# Mutations in an antibody Fv against a DUF4097 domain-containing protein

The antibody Fv described here covered a patch of β-strands and adjoining loops on a DUF4097 domain-containing protein from *Oceanobacillus iheyensis*. This surface mixed polar side chains and accessible backbone with aromatic and aliphatic groups. All structures and effects on binding were computed, and none was measured in an experiment.

Target sequence: MTFDDVVGNITGKTKAGQITFANDHIDQSIQLETGHGKIVLETEQNPANAEFDVQTGSGKIDILGQYTGNTVIGNGENLIKLKTGAGSITIY

Starting Fv: VH: EVKLVESGGGLVKLGGSLKLSCAASGFTFDDYYMSWVRQTPEKRLELVAAIVHDEGYSYYPDTVKGLFTISRDNAKNTLYLQMSRLKSEDTALYYCTRHSGGEQGVPGLLYWGQGTSVTVSS VL: DIVLTQSTSSLSASLGDRVTITCRASQDIYNYLSWYQQRPDGTVKLLIYYASNLLSGVPSRFSGSGSGTDYSLTITNLEQEDIATYFCQQNYSPKKITFGGGTKLEIK

Here is the predicted structure of the unmutated complex.
């Protein structure tokens, strides 16, 4: 499942497989879930205002090389909720 | 306790090659992103390369893309910079840096080595 | 690329003085602005991140302020050890970080 340069609030859910989201900015509401697989967000700019709510059952969390878990940036206006049962969550 | 020691600098001819090394100690090396930053004779600071925890991703400014290669050997706690086709504007003091890492942090280059000097002569 | 301009390249002040060093960005960087101190021996230390957060162990006479495109580092009660060059750095574009040109601080 792949989202590329999509505007507006994003939701996606799958049982298995990788979810990929790519945009220049992640200044929008995002909710992505997979049972088994990686979640990858690619961005060129750091978020101005975001709340990261990230969970994995058995993988690593890497948010911009800076955080390994939940964090709030700016006013936290845009909720970025990412969940996998098994697999990594990477934002780079 | 954190130490970063650069080596491998020197005098090199135009169009030549040089490989820099950075020996790291005092922290778990493979937990951190690493970078090379250079300081020109005019005292300007420029990022020249960065690398994630492993060799999975590296990034470079356009000025050195295709010419410099950053790499790491996590078993030896060593960061490398391979430089090729060197130009006079590559003359600089090259710093090895470790990113800050950790929660609630914005990326900062928290630890810096002493630098190794590269001079490119005509 | 995001350009950072430190309009003052050199600054002289007396011990005990208060000084302000400025940094202007070519676009909004949403407080993704850090300050570094480079001492005359070449050692570099991170002082401030996210515009105003003082790194643990940095003296409280250092402070950062600003937002949008305009940022400042303020040093009060200048001490001899504050002789250094101060650089701003943005990481709003984390793959393309850039530095200001530096401001050299000298004590008369």
């Amino acid at each position: 499942m792949t989202f590329d340069d999509v505007v507006g609030n994003i939701t996606g859910k799958t049982k298995a497989g990788q979810i990929t989201f790519a945009n220049d900015h992640i200044d929008q509401s995002i909710q992505l879930e997979t049972g088994h697989g990686k979640i990858v967000l690619e961005t060129e700019q750091n978020p101005a205002n975001a709340e990261f709510d990230v969970q994995t059952g058995s993988g690593k969390i890497d948010i911009l090389g800076q955080y390994t878990g939940n964090t709030v940036i700016g006013n936290g206006e845009n909720l970025i909720k990412l969940k996998t049962g098994a697999g990594s969550i990477t934002i780079y | 306790e954190v130490k970063l020691v650069e080596s491998g600098g020197g005098l090199v001819k135009l169009g030549g090659s040089l490989k820099l090394s950075c020996a790291a100690s005092g922290f778990t090396f493979d937990d951190y992103y690493m970078s090379w930053v250079r300081q020109t004779p005019e005292k300007r600071l420029e990022l020249v390369a960065a690398i994630v925890h492993d060799e999975g991703y590296s990034y470079y400014p356009d000025t050195v893309k295709g010419l410099f290669t950053i790499s790491r050997d996590n078993a030896k706690n060593t960061l490398y910079l391979q430089m090729s086709r060197l130009k006079s504007e590559d003359t600089a003091l090259y710093y090895c840096t470790r990113h800050s890492g950790g929660e609630q942090g914005v990326p900062g280059l928290l630890y810096w080595g002493q630098g190794t000097s590269v001079t490119v002569s005509s | 690329d995001i350009v950072l301009t430190q309009s003052t390249s050199s600054l002289s002040a007396s011990l005990g003085d208060r000084v302000t060093i400025t940094c202007r960005a070519s676009q909004d960087i949403y407080n993704y602005l850090s300050w570094y101190q480079q001492r005359p021996d070449g050692t570099v230390k991170l002082l401030i991140y996210y515009a105003s957060n003082l790194l643990s162990g940095v003296p409280s006479r250092f402070s950062g302020s600003g937002s949008g495109t305009d940022y400042s580092l303020t040093i009060t009660n200048l001490e001899q050890e504050d002789i250094a060059t101060y650089f701003c750095q943005q990481n709003y574009s984390p793959k393309k970080i850039t530095f200001g040109g530096g401001t050299k601080l000298e004590i008369k």

Residues are numbered sequentially along each chain, without an antibody numbering scheme, and binder residues are marked VH or VL. Initially, VH Y33 met target D62 and G65, VH Y57 lay against target Y92, and VH P107 against target Q66. CDR-L1 and CDR-L3 covered the target segment from T43 to A48. Each design was built on, and compared with, the best one so far, called the template.

## 1. VH Y33W

VH Y33W, in CDR-H1, was predicted to strengthen binding and entered the template. Tryptophan kept the tyrosine's hydrogen bond to target D62 and its contact with G65, and also reached target L64 and Y92. Nearby, VH H53 gained packing and a hydrogen bond with target D62, and VH G101 formed a backbone hydrogen bond with target G65. The larger ring probably filled the site better while still supplying a donor.

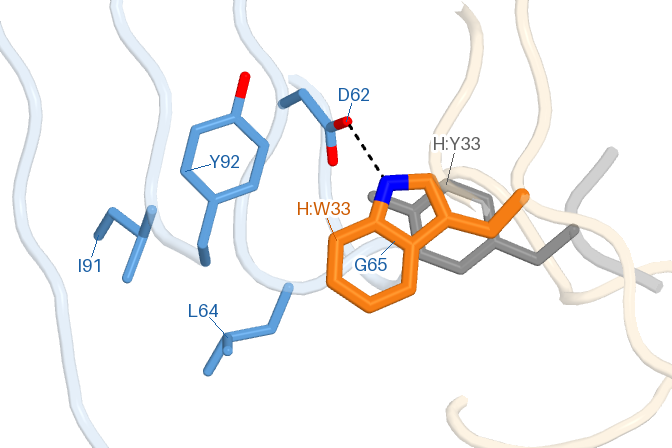
VH Y33W, with the old side chain in gray, the new one in orange, and target D62, L64, G65, I91 and Y92 in blue. Here and below, any dashes link polar atoms that lie close in one sampled model; the description keeps to bonds found in a majority of the models.

## 2. VL Y50F

With VL Y50F in CDR-L2, the modelled interaction became weaker, and tyrosine was retained. It had grazed target A48, I73 and G74, whereas phenylalanine made no lasting contact. The hydroxyl may have provided the reach needed to meet this edge of the site.

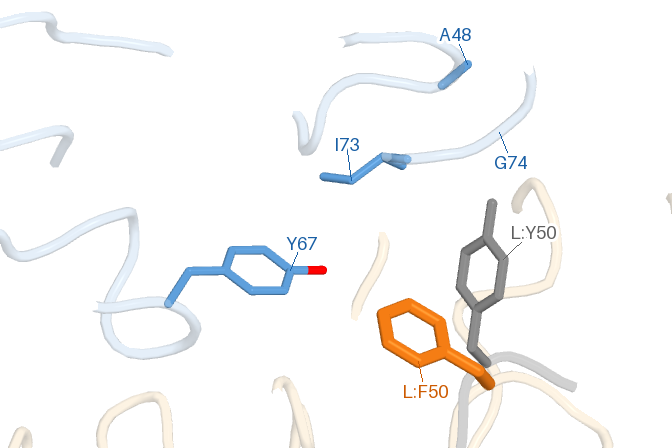
VL Y50F with target A48, Y67, I73 and G74.

## 3. VL S93L

The CDR-L3 design VL S93L was predicted to bind more tightly and became the template. Serine's hydrogen bond to target Q45 gave way to leucine packing against that residue, while VL Y92 gained a hydrogen bond to it. The glutamine thus appeared to acquire nonpolar cover without going short of a polar partner.

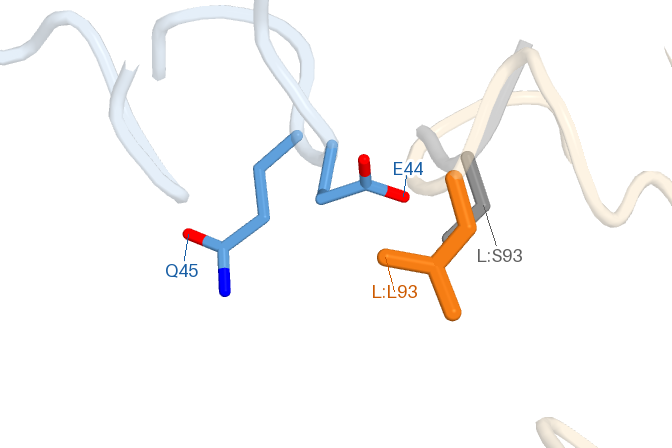
VL S93L beside target E44 and Q45.

## 4. VH G105N

VH G105N, in CDR-H3, was predicted to bind better and was carried forward. Glycine had only brushed target Q66 and Y67. Asparagine rested against target Y67, although VH P107 drew back from target Q66. A small polar side chain seemed to suit the space beside the aromatic ring.

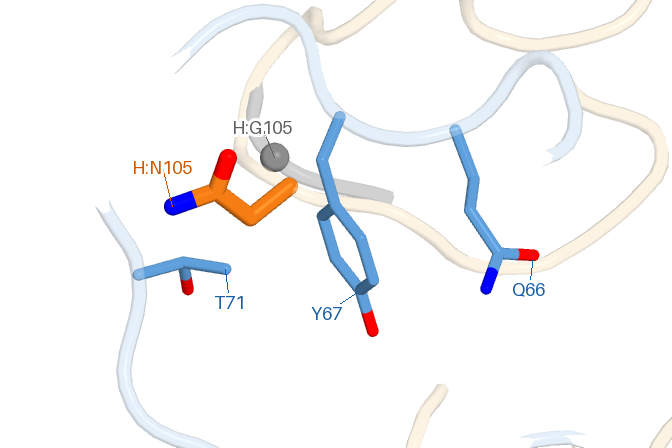
VH G105N with target Q66, Y67 and T71.

## 5. VL Y92F

VL Y92F, in CDR-L3, left predicted binding about the same and was not adopted. Phenylalanine lost the hydrogen bond to target Q45 but preserved the packing against Q45 and N46 and the backbone hydrogen bond with N46. The hydroxyl therefore appeared to contribute little.

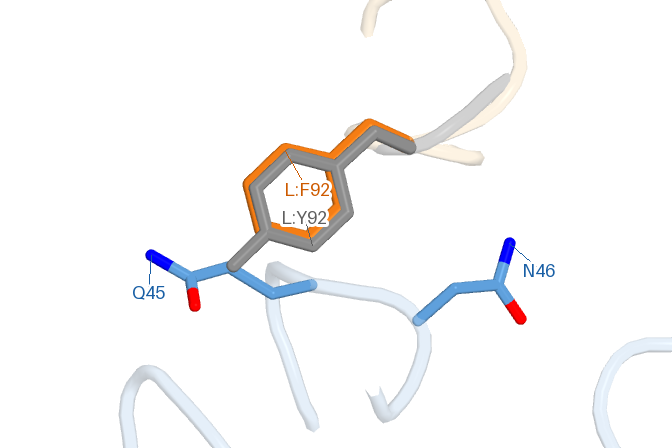
VL Y92F beside target Q45 and N46.

## 6. VH G101N

The design with VH G101N in CDR-H3 was predicted to bind worse and was set aside. Asparagine kept the backbone hydrogen bond with target G65 and added packing there. VH P107 returned to target Q66, but VH N105 lost its contact with target Y67. Making room for a side chain may have shifted the loop unfavorably.

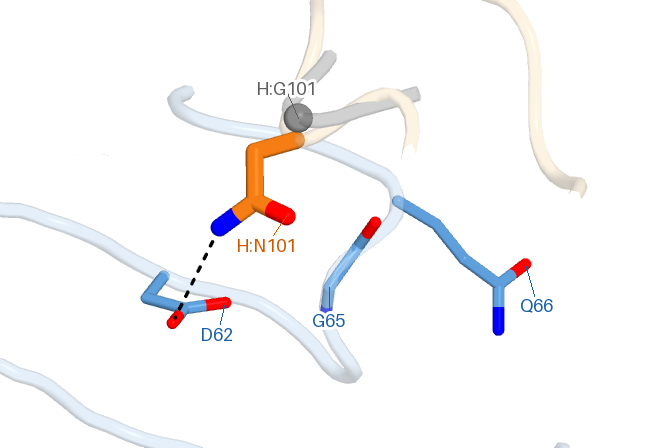
VH G101N with target D62, G65 and Q66.

## 7. VL Y32Q

VL Y32Q, in CDR-L1, was predicted to weaken binding greatly, so the template stood. Glutamine retained the contact with target N46 and the hydrogen bond to the P47 backbone, and added a hydrogen bond to N46. However, it no longer packed against target P47, and VL Y92 lost its packing against target N46. The extra polar bond apparently could not replace a broad aromatic face on the proline.

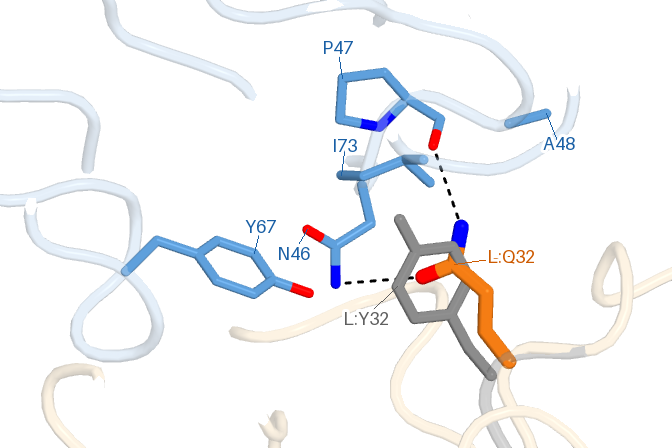
VL Y32Q with target N46, P47, A48, Y67 and I73.

## 8. VH E55D

The modelled interaction was essentially unchanged by VH E55D in CDR-H2, and glutamate stayed. It had no stable target partner, whereas aspartate formed a salt bridge with target K38. Packing between VL Y50 and target I73, by then present in the template, was lost. The changes may have cancelled, or a peripheral ion pair may have been worth little.

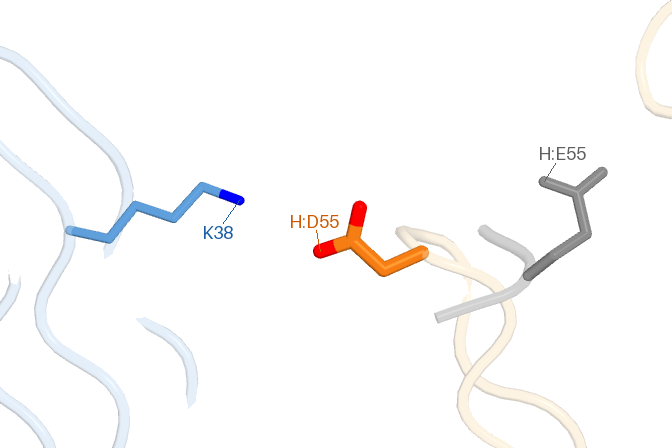
VH E55D near target K38, with the old binder superimposed on the new pose.

## 9. VH S58T

VH S58T, also in CDR-H2, made no appreciable difference to predicted binding and was not kept. Neither serine nor threonine engaged the target consistently, so the added methyl group presumably had nothing to act on.

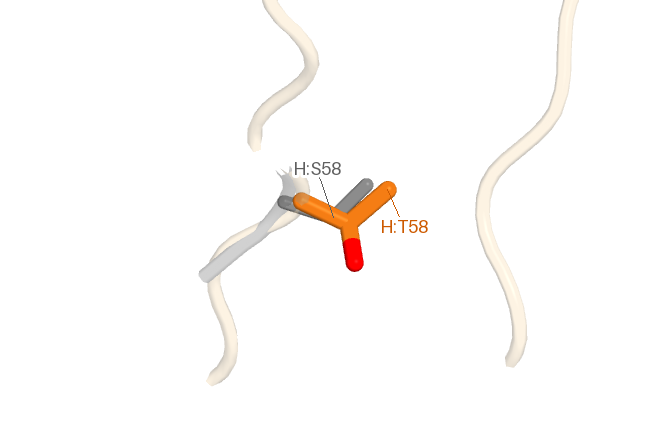
VH S58T, with no target residue near enough to be drawn.

## 10. VH D31E

The CDR-H1 design VH D31E was predicted to bind about as well as the template, which was retained. Aspartate had formed a salt bridge with target K60, while the longer glutamate made only glancing contact with it. This suggested that the ion pair added little, as is common where water competes for both charges.

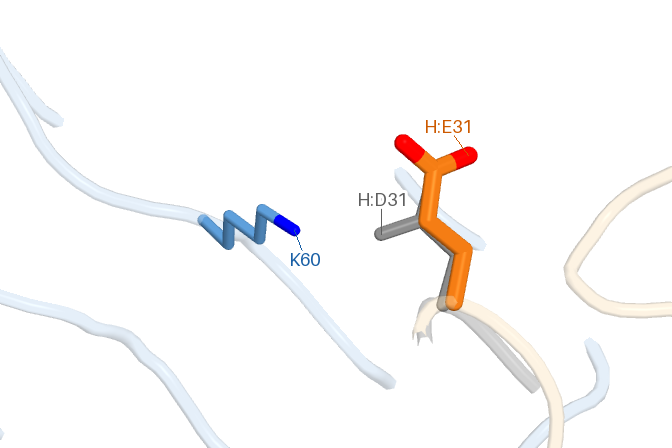
VH D31E beside target K60.

## 11. VL Y30L

With VL Y30L in CDR-L1, the Fv was predicted to bind more weakly, and the mutation was dropped. Both side chains lay against target A48. Elsewhere, VL Y50 lost its packing on target I73, while VH P107 met target Q66 and VL K95 met target Y92. A flat ring may cover the alanine better, but the contacts gave no clear explanation.

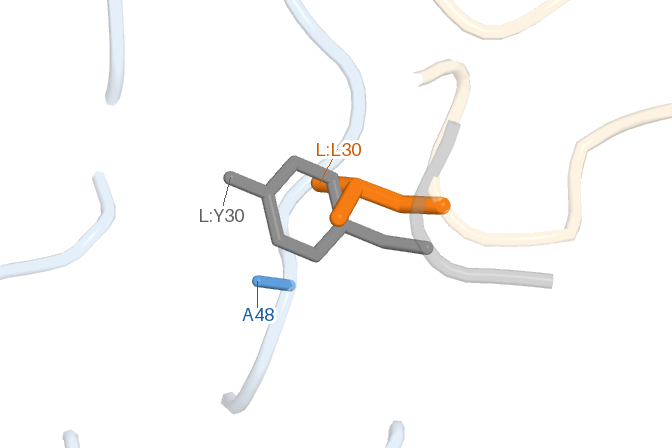
VL Y30L beside target A48.

## 12. VH S100F

VH S100F, in CDR-H3, was predicted to weaken binding, and serine remained. Despite its size, phenylalanine only skimmed target G65 and Q66, as serine had. VH P107 gained packing on target Q66, but VH G101 lost its backbone hydrogen bond with target G65 and VL Y50 its packing on target I73. The bulky ring probably displaced the loop without finding a surface of its own.

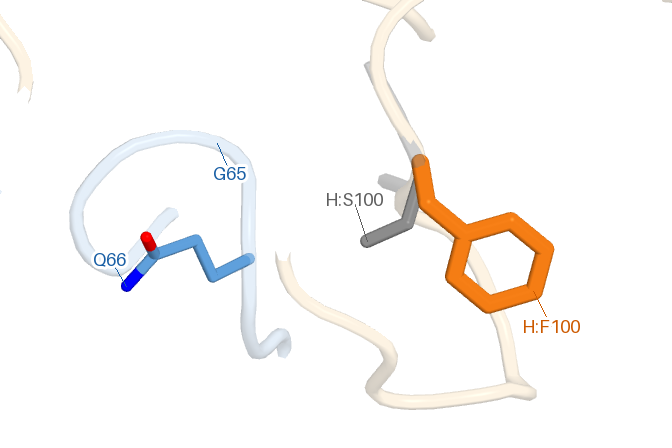
VH S100F with target G65 and Q66.

## 13. VL Y92H

Predicted binding held roughly steady with VL Y92H in CDR-L3, and the template was unchanged. Histidine kept the packing on target Q45 and the backbone hydrogen bond with N46, but lost the hydrogen bond to Q45 and the packing on N46. VH H53 also ceased to pack against target D62. Together with VL Y92F, this suggested that a ring and the backbone bond were sufficient here.

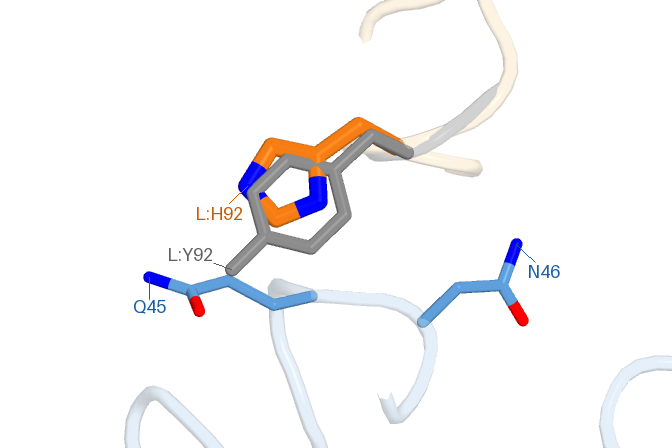
VL Y92H beside target Q45 and N46.

## 14. VH P107K

The modelled interaction became much weaker with VH P107K in CDR-H3, and the design was discarded. Proline had made only marginal contact with target Q66 and Y67, whereas lysine packed against both and hydrogen-bonded to Y67. VL K95 gained contact with target Y92, and VL Y50 lost its packing on target I73. These contacts did not account for so large a decline. Losing proline's rigidity or partly burying a charge may have been responsible.

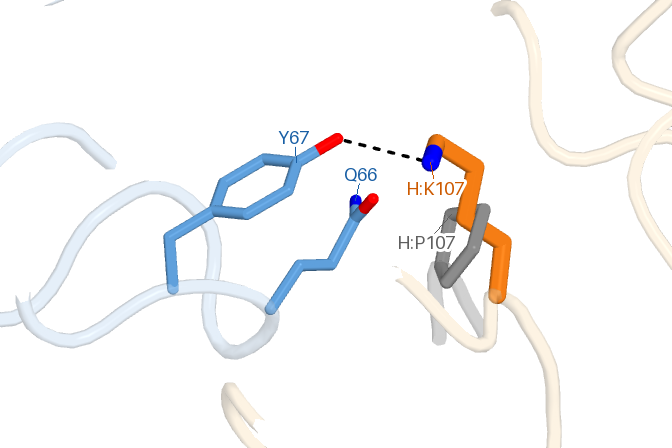
VH P107K with target Q66 and Y67.

## 15. VH N105I

The CDR-H3 design VH N105I was predicted to bind far worse, so asparagine was kept. Isoleucine still lay against target Y67, while VH P107 gained packing on target Q66 and VL Y50 lost it on target I73. The size of the effect was not evident from these changes. A β-branched, nonpolar side chain possibly fitted the loop poorly, since glycine and asparagine both adopt backbone angles that isoleucine resists.

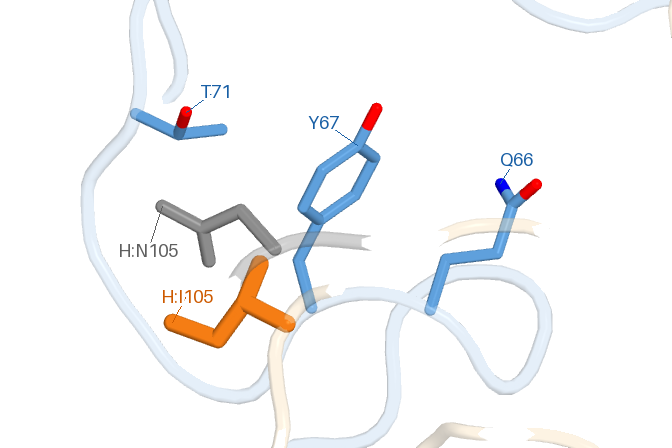
VH N105I with target Q66, Y67 and T71.

## 16. VH W33S

VH W33S, in CDR-H1, was predicted to weaken binding sharply and was rejected. Tryptophan had hydrogen-bonded to target D62 and covered D62, L64, G65 and Y92, whereas serine scarcely reached D62 and G65. VL Y50 also lost its packing on target I73, and new contacts from VH H53, VH P107 and VL K95 did not compensate. The predicted order of tryptophan, then tyrosine, then serine pointed to a need for a large ring.

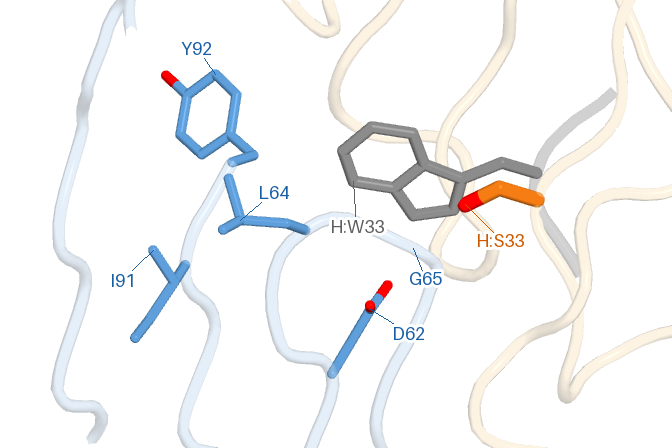
VH W33S with target D62, L64, G65, I91 and Y92.

## 17. VH D31S

With VH D31S in CDR-H1, the modelled interaction stayed about the same, and aspartate was retained. The salt bridge to target K60 was reduced to a faint contact. As with VH D31E, the ion pair appeared dispensable.

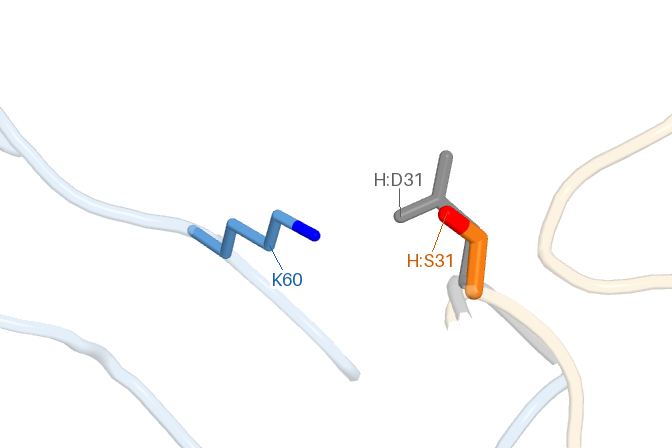
VH D31S beside target K60.

## The final design

The best design carried VH Y33W + VH G105N + VL S93L. It was predicted to bind far more tightly than the starting Fv, and its interface was modelled with confidence.

Final Fv: VH: EVKLVESGGGLVKLGGSLKLSCAASGFTFDDYWMSWVRQTPEKRLELVAAIVHDEGYSYYPDTVKGLFTISRDNAKNTLYLQMSRLKSEDTALYYCTRHSGGEQNVPGLLYWGQGTSVTVSS VL: DIVLTQSTSSLSASLGDRVTITCRASQDIYNYLSWYQQRPDGTVKLLIYYASNLLSGVPSRFSGSGSGTDYSLTITNLEQEDIATYFCQQNYLPKKITFGGGTKLEIK

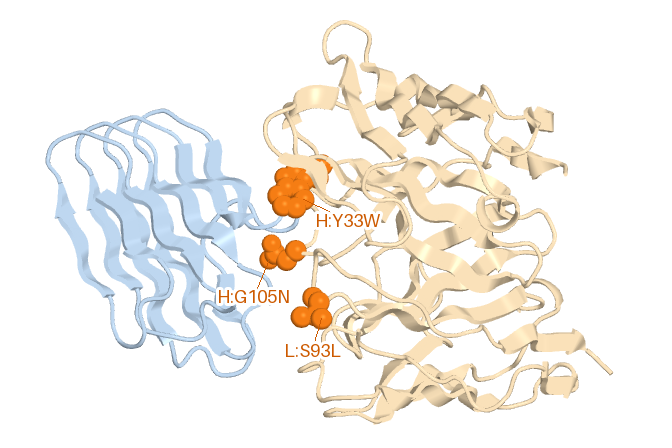
The whole final complex, with the target in pale blue, the binder in pale orange, and side chains that differ from the start as orange spheres.

## What the target favored in a binder

On VH, the predictions favored a large aromatic hydrogen-bond donor at position 33, where tryptophan bonded to target D62 and spanned L64, G65 and Y92. In CDR-H3 they favored compact residues that probably preserved the loop's shape: serine at VH 100, glycine at VH 101 against the backbone of target G65, asparagine at VH 105 against target Y67, and proline at VH 107.

On VL, they favored tyrosine at position 32 against target N46 and P47, at position 30 against target A48, and at position 50 beside target I73. Leucine was preferred to serine at VL 93, next to target Q45. VL 92 accepted all three rings tested, each keeping the backbone hydrogen bond with target N46.

Gaining or losing a salt bridge with target K38 or K60 made little predicted difference. The predictions argued against replacing the rings at VH 33, VL 30 and VL 32 with nonaromatic side chains, and against removing the hydroxyl of VL Y50. They also disfavored bulkier, β-branched or charged replacements for those four CDR-H3 residues, even where the new side chain added contacts.